# Nanobody substitutions against a Schistosoma japonicum SCP domain

The target was an SCP domain-containing protein from Schistosoma japonicum. Its binding site comprised a helical face with exposed polar residues and an adjoining hydrophobic patch extending onto the strands.

Target sequence: MSKLQWSYQLAKLAENWTIHCIPKTSGLKFRNSSKWTYVGQNVAVVSKIRDAPAVWFNQHRNYNYTKNVCAAQKICADYKQLAYASTTHIGCAYKFCEKLNGTGKILVVCNYGPGYVI

Starting nanobody: QVQLQESGGGLVQAGGSLRLSCAVSGSFFSIVEADWYRQAPGKQRELVASLIIFFPPKYADSVKGRFTITRDNAKNTVYLQMNSLKPEDTAVYYCHAYRAGFGGDDEAADYWGQGTQVTVSS

Folding the sequences together gives this model.
Amino acid sequence: MSKLQWSYQLAKLAENWTIHCIPKTSGLKFRNSSKWTYVGQNVAVVSKIRDAPAVWFNQHRNYNYTKNVCAAQKICADYKQLAYASTTHIGCAYKFCEKLNGTGKILVVCNYGPGYVI
Amino acid sequence: QVQLQESGGGLVQAGGSLRLSCAVSGSFFSIVEADWYRQAPGKQRELVASLIIFFPPKYADSVKGRFTITRDNAKNTVYLQMNSLKPEDTAVYYCHAYRAGFGGDDEAADYWGQGTQVTVSS
């Protein structure tokens, strides 16, 4: 529903994280911004950039809307960031990471302002 | 099943403008990439503009600053606004869309329109 505005600042922060080729969410010190109290982040490793939204969205299967909880030992954080209505801006980057193992070698990182806070 | 239908092509004088439309029937929500390609006589089909969700549009160098790709979720339509048209822009323009596989029953797939002719006279 909500249309996110592109933020060059958030995209640059995402790019700066991609250079490490680490397939997990950065620490908060790597996503500081003067514009937002908290910058959210989604990270995916994919074969094609266009597949990253599905990787994050499909976590919805782990989430119980009635009880507002994530299934035990499952991950819902990427989905919750996508669903966070207060987010107004997004900035993303990607990098081909030749040394990554697994199903894909493209690291996609998106930063969100304001991000979802648990 | 997704189907794409282009419209808005035609004959226009150099320097003029056209707006191409790509109407998407079926599931528009799951379209995560939309593109415009063109094929001029005697040339290979080339990417003109690309819009991947969450990323800014990308354009071929030959059209940067003149063409704009947009998507209207309310109308299930992808647009290509073409300004400052040149005779070199004469081609058949094709809409392309990629549908993501959002869960079990849906399979990811590429879809193409049949094309619309754009002719730019000098």
């Amino acid at each position: 529903m909500s249309k996110l505005q592109w933020s060059y600042q958030l995209a640059k922060l995402a790019e700066n994280w991609t250079i490490h080729c680490i397939p997990k969410t950065s620490g908060l010190k790597f996503r500081n911004s003067s514009k937002w109290t908290y910058v959210g982040q989604n990270v995916a490793v994919v074969s094609k950039i266009r597949d990253a939204p599905a990787v994050w969205f499909n976590q919805h299967r782990n989430y119980n809307y009635t009880k507002n909880v994530c299934a035990a030992q499952k991950i819902c954080a990427d989905y919750k960031q996508l669903a966070y209505a207060s987010t107004t801006h997004i900035g993303c980057a990607y990098k081909f990471c030749e040394k990554l193992n697994g199903t894909g070698k493209i690291l996609v990182v998106c930063n969100y302002g304001p991000g979802y806070v648990i | 099943q997704v189907q794409l239908q282009e419209s808005g092509g035609g004959l226009v004088q150099a320097g003029g403008s056209l707006r191409l439309s790509c109407a998407v029937s079926g599931s528009f929500f799951s379209i995560v990439e939309a593109d415009w390609y063109r094929q001029a006589p005697g040339k290979q089909r080339e990417l003109v503009a690309s819009l991947i969700i969450f990323f800014p549009p990308k354009y071929a160098d030959s059209v940067k600053g003149r063409f704009t790709i947009t998507r209207d979720n309310a109308k299930n339509t992808v647009y290509l606004q073409m300004n400052s048209l040149k005779p070199e822009d004469t081609a058949v323009y094709y809409c392309h869309a990629y549908r993501a596989g959002f869960g079990g029953d849906d399979e990811a797939a590429d879809y193409w329109g049949q094309g619309t002719q754009v002719t730019v006279s000098s």

Numbering is sequential along each chain, not by an antibody scheme. All structures and outcomes were computed rather than measured. Each variant was made from, and compared with, the best design so far, called the baseline.

## CDR3 and the helical face

The first variant combined Y98→G and G103→S. Binder Y98 had packed against target R50 and hydrogen-bonded to D51, while G103 had grazed target N58 and R61. Predicted binding showed a gain, and both substitutions were kept. G98 gave up most of the tyrosine's contact, but S103 hydrogen-bonded to target N58 and H60, and binder D110 gained a salt bridge to target K48. A small hydroxyl plausibly suited this polar edge, although neither substitution was tested alone.

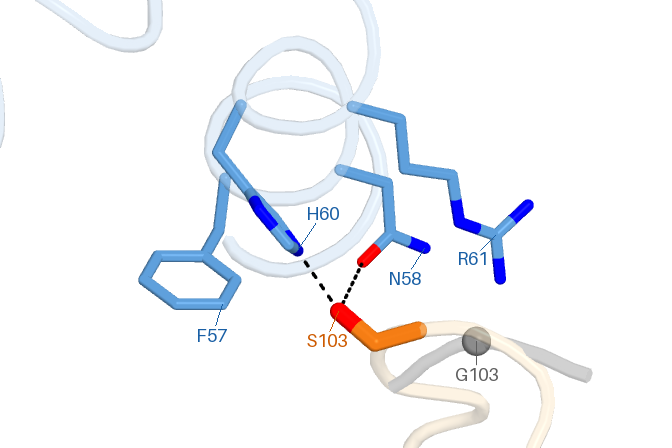
G103→S beside target F57, N58, H60 and R61, with the old side chain gray, the new one orange and target residues blue. In every panel, a dashed line is a polar contact in that particular model; only those that persist from model to model count as bonds in the text.

V32→E and G101→Y changed a valine resting on target R50 and a glycine whose backbone bonded to target N58. Predicted affinity was about level, and the baseline stood. E32 packed on R50 without forming a salt bridge, and Y101 only brushed target D51 and A54. New packing of binder A100 on D51 may have offset losses that included the S103 bonds to N58.

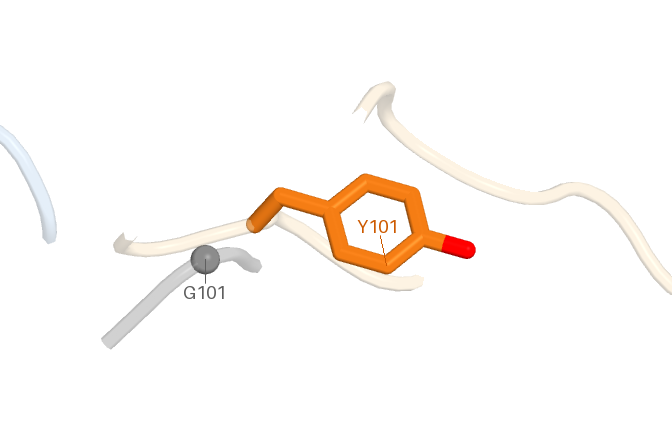
G101→Y, with no target residue close enough to be drawn.

G98→L and S103→Y replaced the glycine skimming target R50 and the serine bonded to target N58 and H60. The pair made the binder far less adhesive in the model, and no reliable pose emerged. Since position 98 had previously accommodated tyrosine, crowding at 103 seemed the likelier cause.

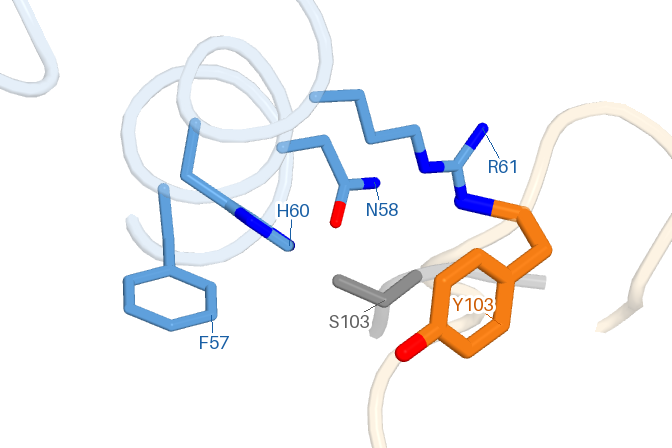
S103→Y beside target F57, N58, H60 and R61.

## CDR2 at the hydrophobic patch, with CDR3 partners

F55→H was combined with R99→Y and G104→D. Binder F55 had lain against target I49, C92, A93, Y94 and V108, whereas R99 and G104 had only grazed target R50 and R61, respectively. With these substitutions, predicted binding weakened sharply and the pose became uncertain. A polar imidazole may have been a poor match for the nonpolar patch.

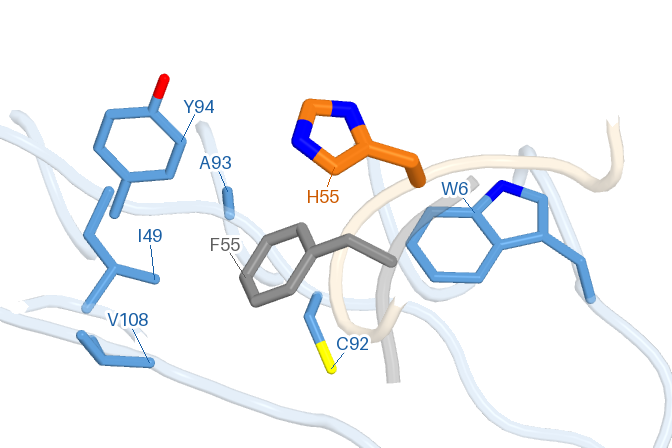
F55→H among target W6, I49, C92, A93, Y94 and V108.

F55→L and F102→L exchanged the ring on that patch and another that packed against target A54 and F57. The result was a large loss in predicted binding, without a dependable pose. Leucine preserved hydrophobicity, suggesting that ring size or flatness mattered at one or both positions.

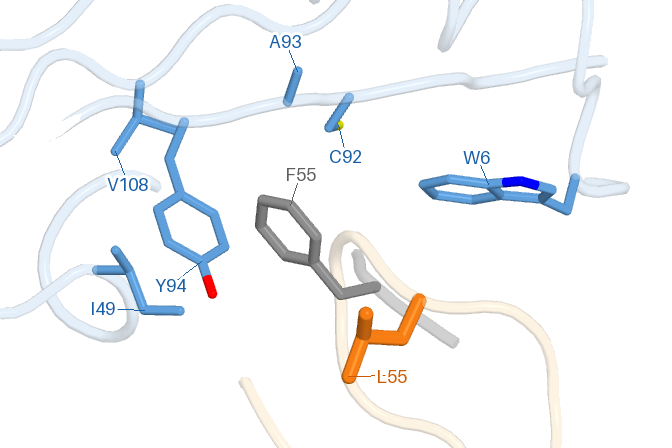
F55→L among target W6, I49, C92, A93, Y94 and V108.

F55→M and S103→D altered both the patch contact and the serine bonded to target N58 and H60. Computed affinity fell steeply, and the binder could not be placed with confidence. Flexible methionine may have packed less well than a ring, and aspartate could not donate a side-chain hydrogen bond as serine could.

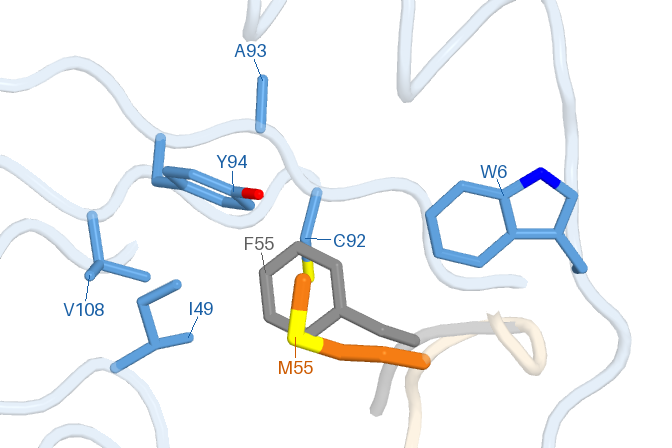
F55→M, laid onto the baseline pose, among target W6, I49, C92, A93, Y94 and V108.

P56→A, A100→G and S103→L were introduced together. Binder P56 had packed on target W6, A100 had brushed target R50 and A54, and S103 had bonded to target N58 and H60. The modelled binder held the target far more weakly, in no settled orientation. Looser loops and loss of the hydroxyl were both plausible causes.

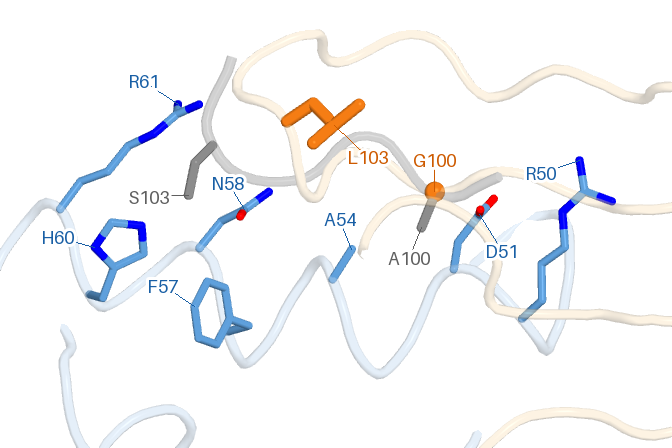
S103→L and A100→G, laid onto the baseline pose, near target R50, A54, N58 and H60.

F54→V and P56→E replaced a ring contacting target P53, W56, L82 and I90 and the proline on target W6. When both were introduced, predicted binding dropped markedly, leaving no credible pose. Valine was probably too short to span those residues, while glutamate brought charge to a nonpolar contact.

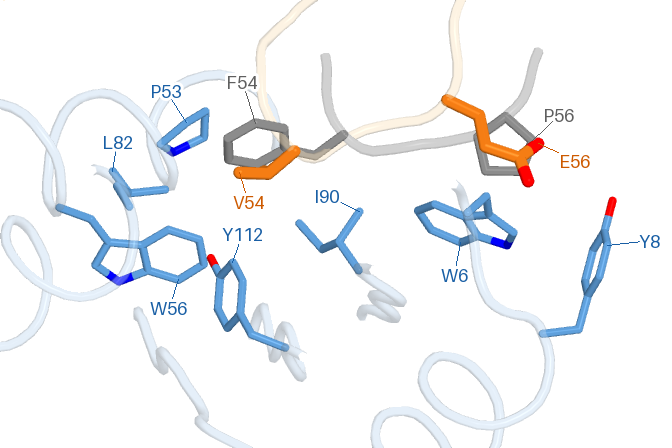
F54→V and P56→E near target W6, P53, W56, L82 and I90.

F54→N, F55→Y and F102→I changed both CDR2 rings on the hydrophobic patch and the CDR3 ring on target A54 and F57. Predicted binding registered a large loss, and the pose was unresolved. Burying an amide or hydroxyl without a partner is usually costly, but the three effects could not be separated.

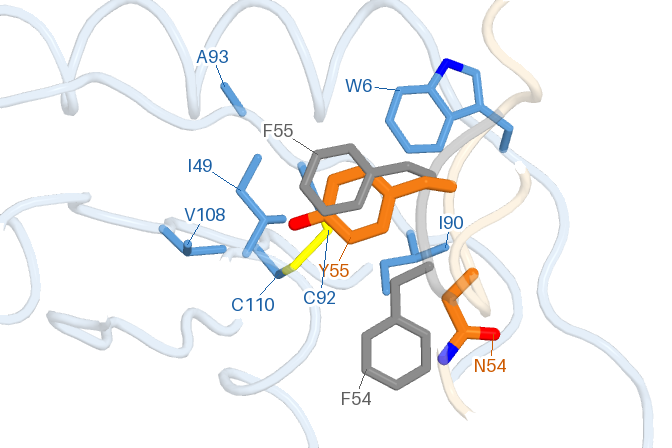
F55→Y and F54→N, laid onto the baseline pose, near target I49, I90, C92 and V108.

F102→R and D110→N removed the ring on target A54 and F57 and the carboxylate paired with target K48 and R50. Expected affinity was much lower, with no trustworthy pose. Beyond any lost packing, the binder had become more positive opposite a site bearing basic residues, which was probably unfavorable.

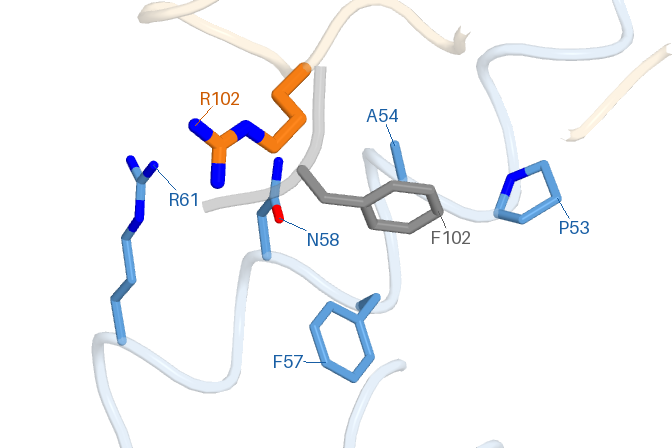
F102→R, laid onto the baseline pose, near target P53, A54, F57, N58 and R61.

F55→M was next paired with G104→A, again changing the patch contact along with a glycine that only skimmed target R61. This rendered predicted binding far weaker and the placement uncertain. Both methionine variants had now fared poorly with different partners, pointing toward position 55 as the cause.

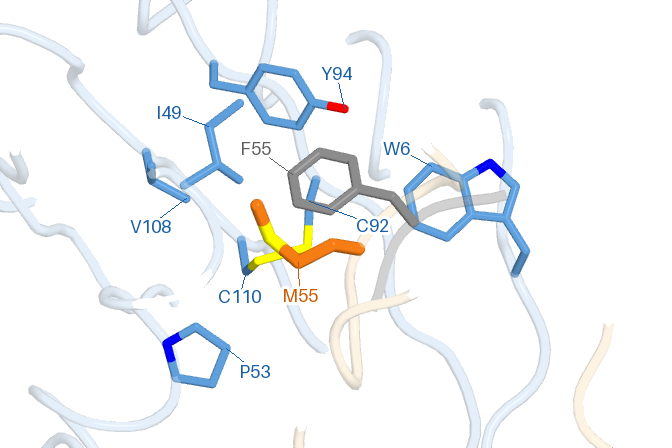
F55→M among target W6, I49, C92, Y94 and V108.

## The loops around target R50 and N58, and the adjoining patch

G101→A was made alone, at the residue whose backbone bonded to target N58. With alanine in place, predicted binding improved, and the variant became the baseline. The same bond persisted and no new contact appeared. The methyl group may instead have restricted the loop toward its bound shape.

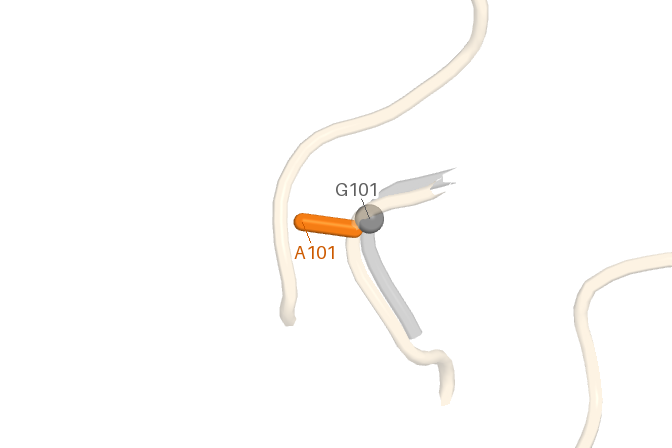
G101→A, with no target residue close enough to be drawn.

E33→D and F55→W altered the salt bridge to target R50 and the ring on target I49, C92, A93 and Y94. The comparison showed a large loss in predicted binding. D33 kept the salt bridge. W55 reached target W6 and V108 but left Y94, and binder K58 lost its hydrogen bond to that tyrosine. The larger ring may have shifted CDR2, although the shorter acid could also have contributed.

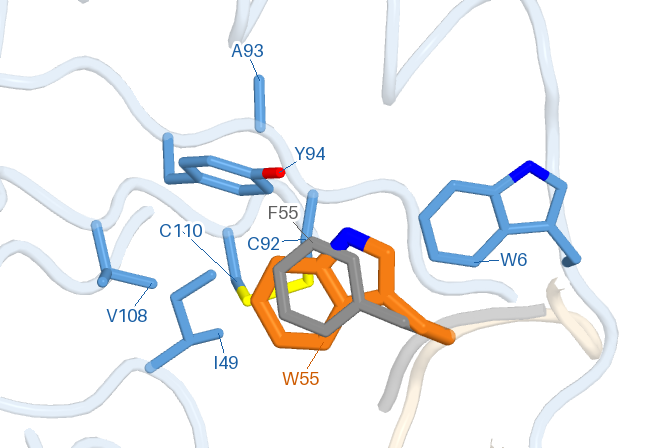
F55→W among target W6, I49, C92, A93, Y94 and V108.

V32→F and G104→S changed the valine on target R50 and a glycine without persistent target contact. Computed affinity rose, and both were carried forward. F32 covered target R50, P53 and A54, while S104 remained unengaged. CDR3 also rearranged its hydrogen bonds: A101 and S103 released target N58, and R99, A101 and F102 formed backbone bonds to target R50, D51 and N58, respectively. Broader packing by the ring was a plausible explanation, though it was not isolated.

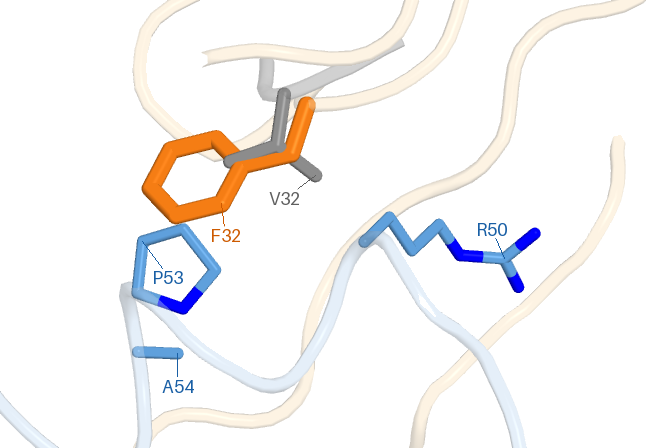
V32→F beside target R50, P53 and A54.

F54→N and R99→L replaced the ring on target M1, P53, W56, L82 and I90 and the arginine whose backbone bonded to target R50. They left the modelled binder far less adhesive, without a convincing pose. Leucine could in principle keep a backbone bond, so the small polar residue at 54 was the stronger suspect.

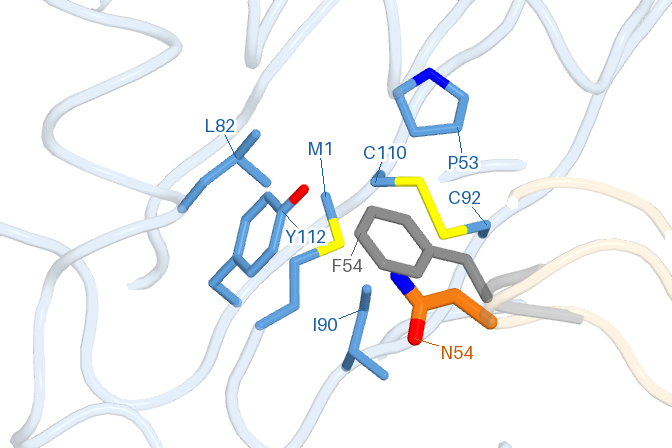
F54→N among target M1, P53, L82, I90 and Y112.

F54→W and R99→W placed tryptophan at the same hydrophobic contact and backbone bonding position. Once these were introduced, predicted binding weakened greatly and no pose was reliable. The indole may have overfilled the space at 54, or disturbed CDR3 at 99.

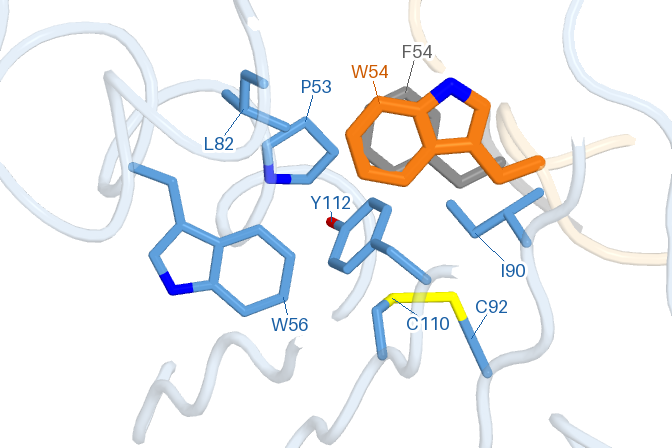
F54→W among target P53, W56, L82, I90 and Y112.

F29→S, R99→K and D106→E were made together. Binder F29 and D106 had no lasting target contact, and R99 bonded through its backbone to target R50. The result was a gain in predicted binding, and all three were kept. K99 preserved that bond, while S29 and E106 stayed unengaged, so the contacts did not explain the improvement.

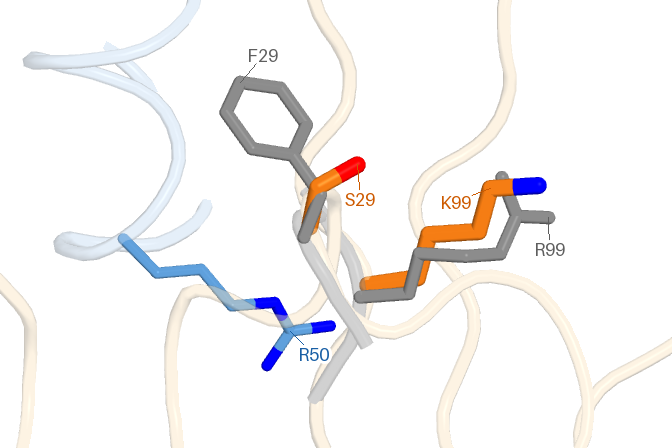
R99→K and F29→S, with target R50 drawn.

## What the target favors in a binder

The best design carried F29→S, V32→F, Y98→G, R99→K, G101→A, G103→S, G104→S and D106→E. It had a confidently modelled interface and far better predicted binding than the starting nanobody.

Final nanobody: QVQLQESGGGLVQAGGSLRLSCAVSGSFSSIFEADWYRQAPGKQRELVASLIIFFPPKYADSVKGRFTITRDNAKNTVYLQMNSLKPEDTAVYYCHAGKAAFSSDEEAADYWGQGTQVTVSS

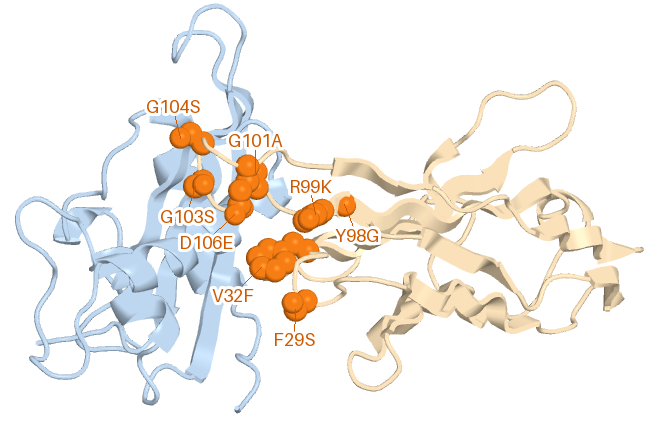
The final complex, with the target pale blue, the binder pale orange and side chains that differ from the start as orange spheres.

The predictions favored a hydrophobic CDR2, with binder F54 on target P53, W56, L82 and I90, F55 on target I49, C92, Y94 and V108, and P56 on target W6. Binder I52 and I53 extended this packing, and K58 hydrogen-bonded to target Y94. Along the helical face, the favored design placed phenylalanines at 32 and 102, and paired the acidic E33 and D110 with target R50. Its CDR3 backbone bonded to target R50, D51 and N58, with small residues at 98, 101 and 103 and a basic one at 99.

The predictions argued against replacing binder F54, F55, P56 or F102, even with similar side chains where these were tried. They also disfavored bulky or acidic residues at 103, large hydrophobic ones at 99 and loss of charge at 110. Each of these changes was tested only alongside others, so the individual preferences remained inferences.